Mutating an antibody against a bacterial DUF4258 domain-containing protein

The surface that this antibody Fv covered in the models lay mostly near the N terminus of its target, a bacterial DUF4258 domain-containing protein. It took in helical segments, strands and the loops that join them.

Target sequence: MKRIYYTPHLELRLELREIPYNLPKNIYQTSKERYFDTETRKLIAVKLVKYKNKIRELTIIYEETEKEIKLITIHPLKIYQKISRIKSGRWQKL

Starting heavy and light variable domains: VH: QVQLVQSGAEVKKPGSSVKVSCKASGGTNNNFFIHWVRQAPGQGLEWMGIIYIPSGEAYYNQRFKGRVTITADESTSTAYMELSSLRSEDTAVYYCARNDDDDPDINAIDVWGQGTLVTVSS VL: DIVMTQTPLSLSVTPGQPASISCRSSQSVIAVDGIDRLHWYLQKPGQSPQLLIYEVSNRFSGVPDRFSGSGSGTDFTLKISRVEAEDVGVYYCMQGFRVKPTFGQGTKLEIK

In silico complex, binder last:
């Protein structure tokens, strides 16, 4: 299993947005919905989770090497943003 | 190779404000954090806050009760720390220090500025 | 806040003798990757702090191999196998787990 690593920027985001520390790792490990972002050249994992007493889609932006999985940031995903990015071809389903 | 250069020493009166600058040079990109850490005479290190240069997102030590404002100018690779409502207890050397966001091998503060002495006296 | 406690706070060593500094955290500093975010800094007289050891045991570039770090969980140690005159100053441990780092009180190393 590849090592999962949080960037310092992801850790800052977790504090600023009051996101549970292990949530990004859990989303990455359990997500069944993955994309490649042709604009940023980063990988994307999306999952519907309970967050702040609401059911929301959250997006994990990550990179993968032979040795590690680097989780870069996390943010909420609005359905119209997801649809737009898929239809434009920016996000390519994996 | 990366260097942090801070603005010069300042003498301030109680109740005023001070703004210290920290310019990064010698790097290839701006994907790093600047921490602000102070040291009162003869005392240890006290963390004040952090900023991510590309986004301007900052996080503060609550001990300062909102007296600290940290900002960044990405175009000049410069961070600023402003401390308001100065008291004599704020007399200290103020350091900026870098943590690289992109380095896969080192996740630690690795570069410190030279320090800026701020003296608060009546 | 994670409290970092150093012992001793002051250390006087004959040149060529070993030195050992302990750092204890009030809680675990292990990140998601299983690595303790515990670092050691030296502040020489009149200078800014400088990184010695990052993530428990890794020497920073240019740091002599007489410096070593060890530990895990909440108990960490910095060792100097043979103290030299250039090693004088104040040693700080620092935890970098999550956003807010905290420093130990510092250990002043002097030559006897």
């Amino acid at each position: 299993m590849k090592r999962i690593y949080y960037t310092p920027h992801l850790e800052l985001r977790l504090e600023l947005r009051e996101i549970p520390y292990n949530l990004p790792k859990n989303i990455y490990q359990t997500s069944k919905e993955r994309y490649f972002d042709t604009e940023t050249r980063k990988l994307i994992a999306v999952k519907l989770v309970k967050y702040k007493n609401k059911i929301r889609e959250l997006t994990i932006i990550y990179e993968e090497t032979e040795k590690e999985i680097k989780l870069i940031t996390i943010h909420p995903l609005k359905i119209y943003q997801k649809i737009s990015r898929i239809k434009s071809g920016r996000w390519q389903k994996l | 190779q990366v260097q942090l250069v801070q603005s010069g020493a300042e003498v301030k009166k109680p109740g005023s404000s001070v703004k210290v600058s920290c310019k990064a040079s010698g790097g290839t990109n701006n994907n790093f954090f600047i921490h602000w850490v102070r040291q009162a005479p003869g005392q240890g290190l006290e963390w004040m806050g952090i900023i991510y240069i590309p986004s301007g997102e900052a996080y503060y030590n609550q001990r300062f009760k909102g007296r600290v404002t940290i900002t960044a100018d990405e175009s000049t690779s410069t961070a600023y720390m402003e401390l308001s409502s100065l008291r004599s207890e704020d007399t200290a050397v103020y350091y900026c220090a870098r943590n690289d966001d992109d380095d896969p091998d080192i996740n630690a503060i690795d570069v410190w500025g030279q320090g800026t002495l701020v003296t608060v006296s009546s | 806040d994670i409290v970092m406690t150093q012992t001793p706070l002051s250390l006087s060593v004959t040149p060529g003798q070993p030195a050992s500094i302990s750092c204890r955290s009030s809680q675990s500093v292990i990140a998601v990757d299983g690595i303790d975010r515990l670092h050691w800094y030296l502040q020489k007289p009149g200078q800014s702090p400088q990184l010695l050891i990052y993530e428990v045991s890794n020497r920073f570039s240019g740091v002599p191999d007489r410096f070593s770090g060890s530990g895990s969980g909440t108990d960490f140690t910095l060792k100097i196998s043979r103290v030299e005159a250039e090693d004088v100053g104040v040693y700080y441990c620092m935890q970098g787990f999550r956003v807010k780092p905290t420093f130990g009180q510092g250990t002043k190393l002097e030559i006897k």

All structures and outcomes here came from computation, and no affinity was measured. Residues are numbered sequentially along each chain. Antibody residues are marked heavy or light, and the rest belong to the target. Each variant was made from the best design so far, called the template, and compared with it.

The first variant carried light F97Y, in CDR-L3. The starting antibody could not be placed reliably on the target, so the phenylalanine's contacts were unknown. Carrying this extra hydroxyl, the antibody was predicted to bind worse than the template. Its placement stayed uncertain, and the mutation was dropped.

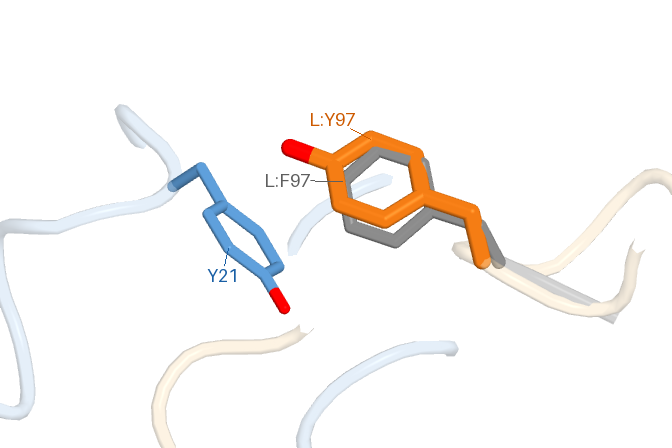
Light F97Y, with the old side chain in gray, the new one in orange and target Y21 in blue. Each close-up shows one of several predicted models, with close polar atoms joined by dashes; the discussion ignores those that don't recur across predictions.

Light R98N removed the positive charge next door, where the contacts were also unknown. The computed outcome for engagement of the target was a loss. No dependable binding mode emerged to explain it, and the arginine stayed.

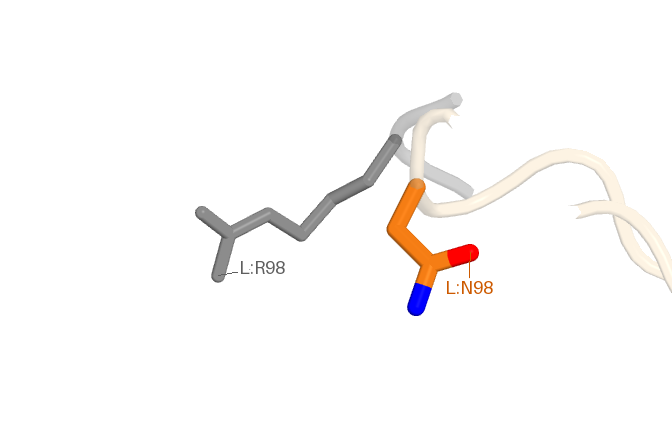
Light R98N, with the old antibody laid onto the new pose and no target residue near enough to draw.

Heavy Y52W enlarged an aromatic residue in CDR-H2 that had no established partner. It yielded an antibody expected to grip the target less firmly than the template. The modelled complex was too uncertain to suggest why, and the tyrosine was kept.

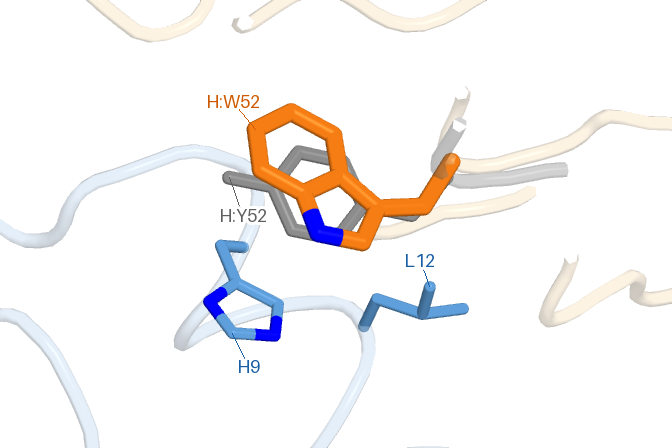
Heavy Y52W with target H9 and L12.

Light F97L exchanged the CDR-L3 ring, its surroundings still undefined, for a branched aliphatic group. Compared with the template, it produced looser predicted binding. The leucine could not be assigned contacts either, and it was set aside.

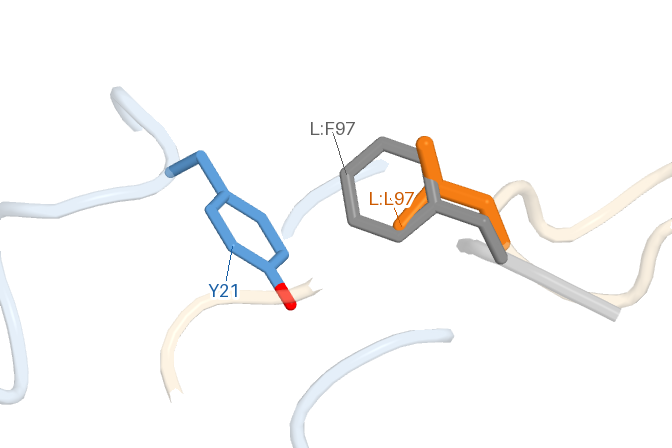
Light F97L with target Y21.

Light F97Q put a polar amide at the same position. With glutamine there, the antibody was modelled as binding worse than the template, again without a settled orientation. Phenylalanine stayed, apparently preferred to all three alternatives for reasons these structures could not show.

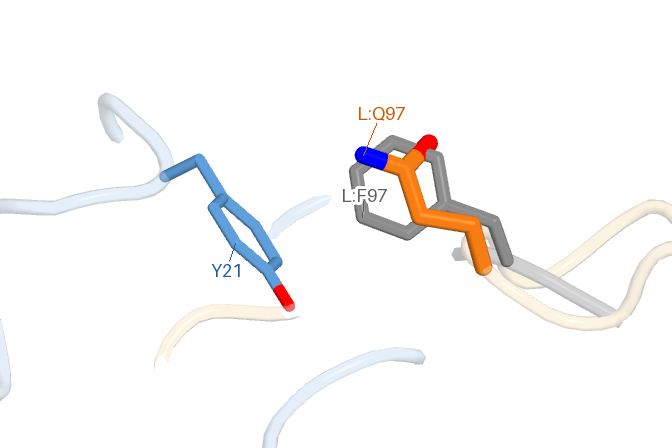
Light F97Q with target Y21.

Heavy D101N neutralized one of a run of aspartates in CDR-H3, none with known contacts. The predicted outcome for engagement was a large improvement. The antibody now took a defined position, with heavy N101 hydrogen bonded to the backbone of target H9. Asparagine is about the size of aspartate, but its side chain can donate a hydrogen bond and costs less to take out of water, and either property may have helped. This variant became the template.

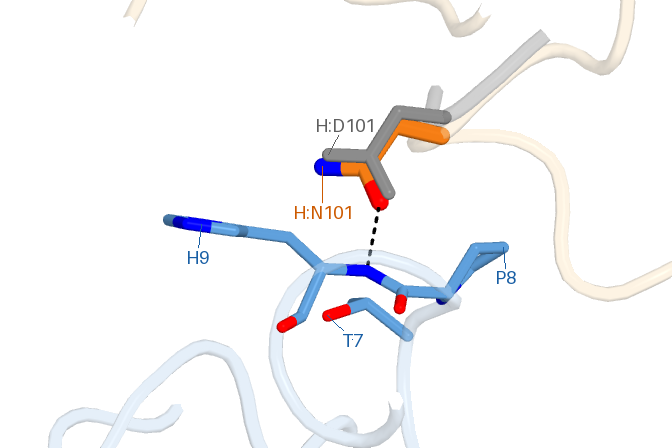
Heavy D101N with target T7, P8 and H9.

Heavy N99W and heavy D103N came together in the same loop, where the old residues only grazed target P8 and Y5, respectively. The pair yielded an antibody predicted to grip more firmly than the template. Heavy W99 rested against P8, while heavy N103 remained at the fringe of Y5. Light V99 gained contact with E11, heavy Y59 left L12, and heavy D102 lost a backbone hydrogen bond to K70 but also moved away from the like charge of E63. A longer side chain reaching P8 or a less acidic loop could account for the gain, and neither mutation was tested alone. Both were carried forward.

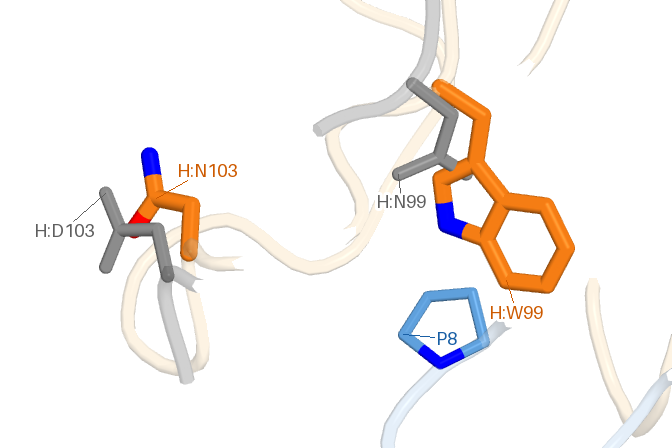
Heavy N99W and heavy D103N with target P8.

Heavy P104L replaced a CDR-H3 proline that lay against target Y5 and E68 and made a backbone hydrogen bond to R3. It produced looser computed binding than the template. The leucine touched Y5, T7 and P8, but the R3 bond and E68 contact were gone, as was a salt bridge from heavy D102 to K70. Proline restricts the backbone and probably held the loop in a shape that supported those interactions. It was retained.

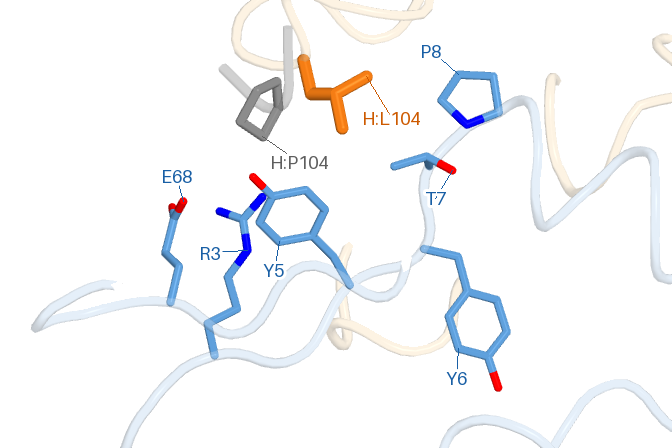
Heavy P104L with target R3, Y5, Y6, T7, P8 and E68.

Light F97L was tried again on the current template, in which the phenylalanine leaned on target Y21. Carrying leucine, the antibody was predicted to bind worse. The smaller side chain hardly reached Y21, which suggested that the contact between the two rings mattered. Since tyrosine had also lost ground earlier, an aromatic ring alone may not have been enough. The template was unchanged.

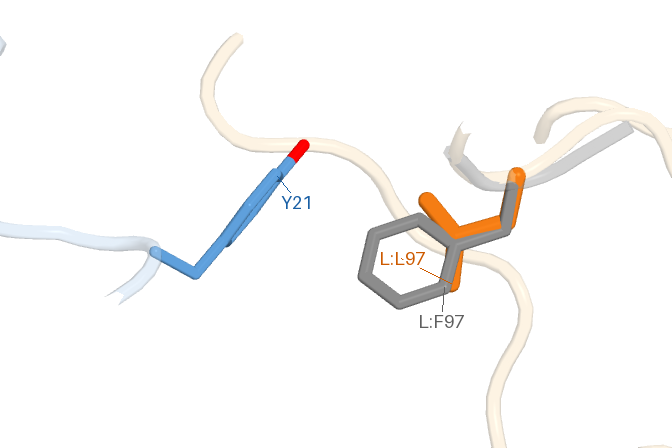
Light F97L beside target Y21.

Heavy N107Q lengthened a CDR-H3 amide that brushed target Y5 and P8. The modelled outcome for engagement was essentially no change. Glutamine also came near R3 and Y6, and heavy Y59 regained L12. The amide's contacts all remained glancing, which may be why its length mattered little. The asparagine stayed.

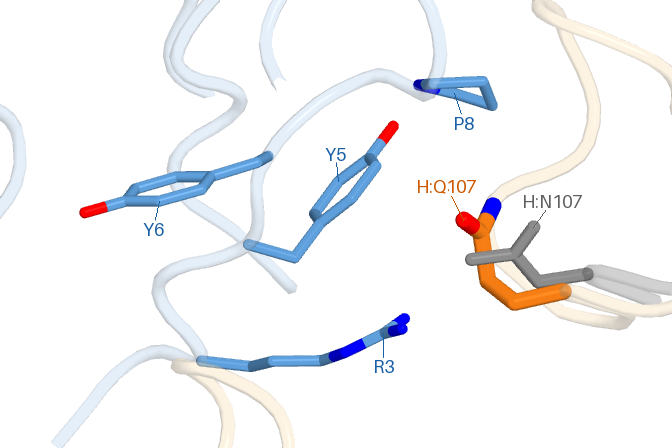
Heavy N107Q with target R3, Y5, Y6 and P8.

Light R37Y removed a CDR-L1 arginine that sat near another positive charge, target R3. It yielded an antibody expected to grip far less firmly than the template, and the complex could no longer be modelled with confidence. Relieving repulsion would ordinarily help, so the contacts did not explain this result. The arginine, which was kept, may have supported the neighboring loops or balanced their acidic residues.

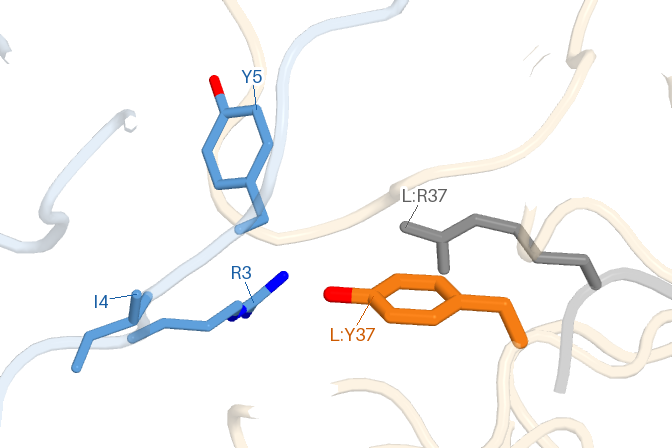
Light R37Y with target R3, I4 and Y5.

Light V32W enlarged a CDR-L1 valine that nestled among target Y6, Y21 and K25, with backbone hydrogen bonds to the latter two. Compared with the template, it produced much looser predicted binding. Tryptophan still touched Y6 and Y21 and formed a hydrogen bond to E11, but the backbone bonds disappeared. Light D33 lost its salt bridge to R3 and approached the like charge of E11, while heavy E57 lost its hydrogen bond to H9. The bulky ring seemed to have displaced the interface, at a cost that new contacts, including a salt bridge from heavy D105 to R3, did not repay. Valine stayed.

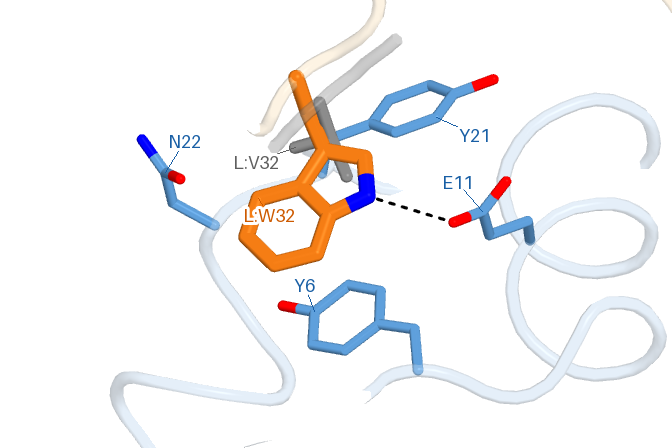
Light V32W with target Y6, E11, Y21 and N22, the old antibody laid onto the new pose.

Heavy Y52R and heavy Y59G replaced CDR-H2 tyrosines that lay against target H9 and L16, respectively. Carrying both, the antibody was computed to bind far worse than the template. The arginine still met H9, but the glycine scarcely reached L16. Heavy E57 lost its bonds to H9 and R13, and heavy D102 its salt bridge to K70, although light K100 paired with E15. Lost packing, a more flexible loop or an added positive charge could each have contributed. Neither mutation was kept.

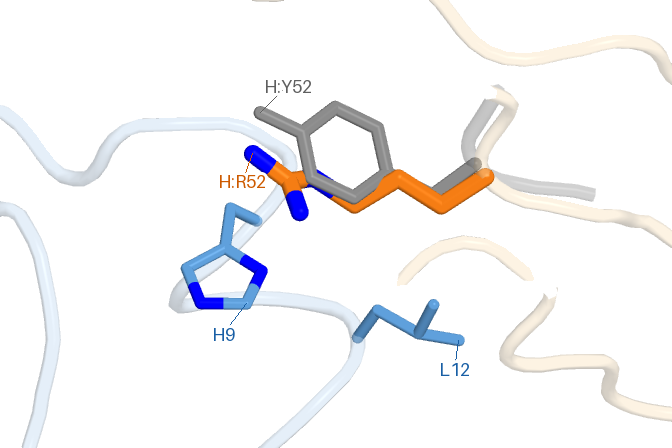
Heavy Y52R with target H9 and L12.

Heavy F33L trimmed a CDR-H1 side chain that contacted target P8, H9 and L12. The predicted outcome for engagement was an improvement. Leucine kept P8 and L12 and gave up H9, while heavy Y59 settled onto L12. A smaller hydrophobic group may have fitted this helical face better and left room for its neighbor. This variant became the template.

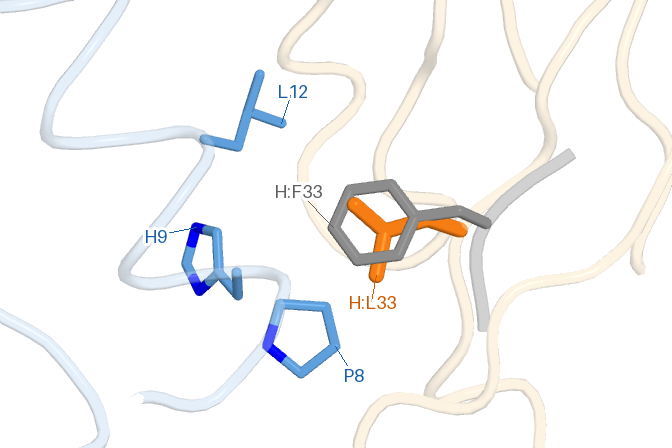
Heavy F33L with target P8, H9 and L12.

Heavy W99E was combined with light P101A. The tryptophan rested on target P8, and the CDR-L3 proline had no lasting contact with the target. The pair yielded an antibody predicted to grip about as firmly as the template. Glutamate still lay against P8, and alanine found no steady partner. Heavy N107 gained a hydrogen bond to Y5 and light R98 packed against E15, but heavy L33 lost L12, light V32 lost its backbone bond to K25, and heavy D102 neared E63. These shifts may have cancelled out, and reaching P8 evidently did not require a ring. The template was retained.

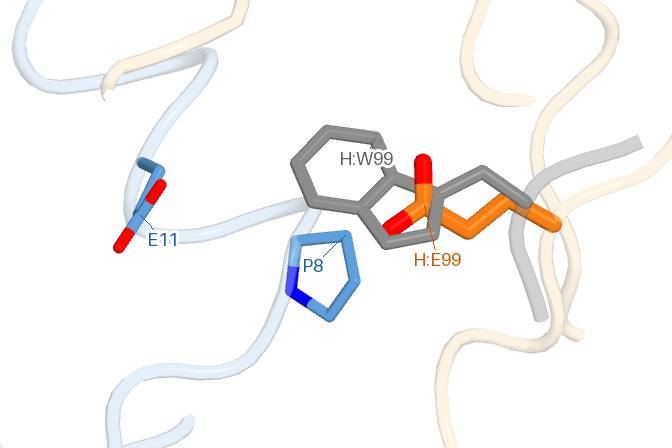
Heavy W99E with target P8 and E11.

Light V99R replaced a CDR-L3 valine tucked against target E11, L12 and E15. It produced looser modelled binding than the template. The arginine touched only E15 and formed no salt bridge with either glutamate. Despite the acidic surroundings, the spot appeared to suit a compact nonpolar group, and the valine stayed.

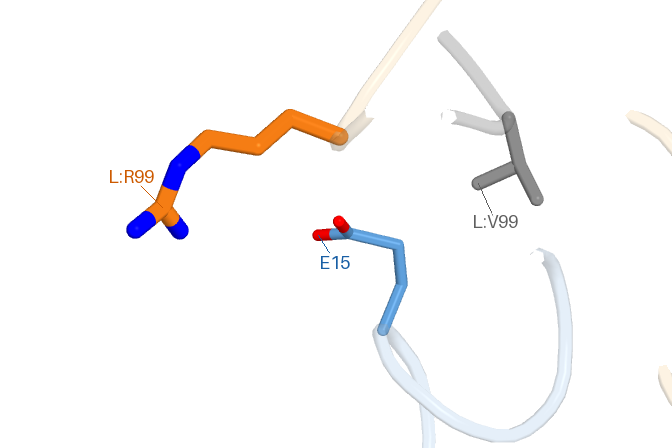
Light V99R with target E15, the old antibody laid onto the new pose.

Heavy Y52H came with light D33F. The tyrosine lay against target H9, while the CDR-L1 aspartate touched R3 and Y5 and formed a salt bridge with R3. With both mutations, the antibody was expected to bind worse than the template. Histidine kept the H9 contact and added a hydrogen bond, phenylalanine spread over I4, Y5, Y6 and K25, and light R37 paired with E11. However, the R3 salt bridge and the backbone bond from light V32 to K25 were lost. Those losses may have outweighed the gains, though the effects of the two mutations could not be separated. Both were dropped.

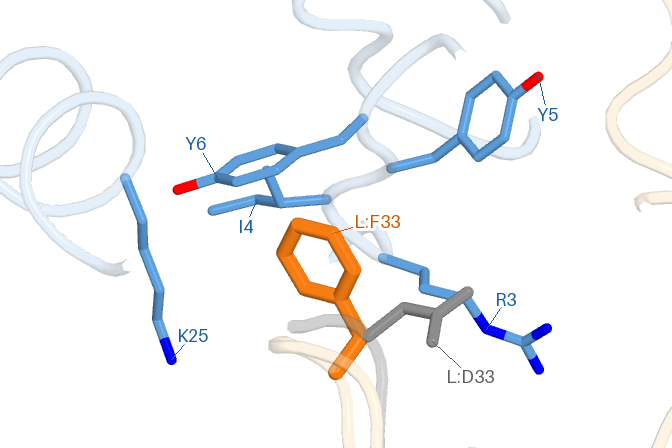
Light D33F with target R3, I4, Y5, Y6 and K25.

Heavy Y59V was paired with light A31I. The tyrosine covered target L12, E15 and L16 and hydrogen bonded to E15, while the alanine skimmed Y21. The computed outcome for engagement was little or no change. Valine covered the same residues without the hydrogen bond, and isoleucine still only skimmed Y21. Light R37 formed a salt bridge with E11, and light R98 met L14 and bonded to its backbone, perhaps making up the difference. The template stayed as it was.

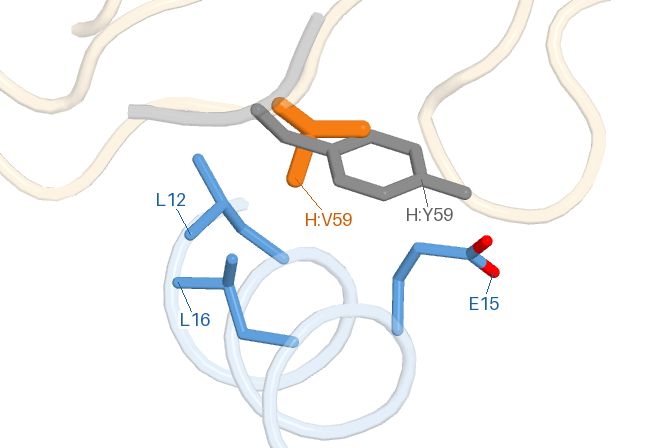
Heavy Y59V with target L12, E15 and L16.

The best design overall carried heavy F33L, heavy N99W, heavy D101N and heavy D103N, with the light chain unchanged. It was predicted to bind far better than the starting antibody, through a confidently modelled interface.

Final sequences: VH: QVQLVQSGAEVKKPGSSVKVSCKASGGTNNNFLIHWVRQAPGQGLEWMGIIYIPSGEAYYNQRFKGRVTITADESTSTAYMELSSLRSEDTAVYYCARWDNDNPDINAIDVWGQGTLVTVSS VL: DIVMTQTPLSLSVTPGQPASISCRSSQSVIAVDGIDRLHWYLQKPGQSPQLLIYEVSNRFSGVPDRFSGSGSGTDFTLKISRVEAEDVGVYYCMQGFRVKPTFGQGTKLEIK

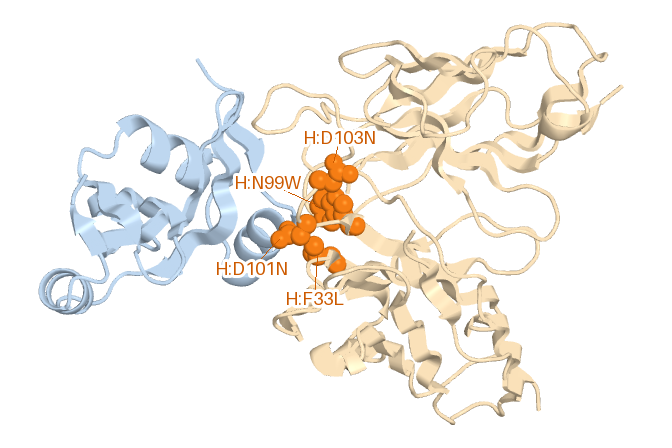
The final complex, with the target in pale blue, the antibody in pale orange and side chains that differ from the start as orange spheres.

Along the target's helical face from P8 to L16, the predictions favored close packing supported by polar bonds. The clearest preference was for a neutral amide over an acid at heavy 101, beside the backbone of H9. Leucine at heavy 33 and valine at light 99 supplied compact hydrophobic contacts. Heavy 99 reached P8 as either tryptophan or glutamate, and heavy 59 covered L12, E15 and L16 as tyrosine or valine, although these were only tested alongside other mutations. Heavy Y52 lay on H9, where no replacement tried did as well, and heavy E57 paired with R13.

On the adjoining strands and around Y21, the models favored proline at heavy 104, a small side chain at light 32 with its backbone hydrogen bonds intact, and phenylalanine at light 97. Aspartates at light 33 and heavy 102 matched target R3 and K70, and arginine at light 37 was worth keeping despite its nearness to R3. The predictions argued against a bulky residue at light 32, a long charged one at light 99, and removing the tyrosines at heavy 52 and heavy 59 together.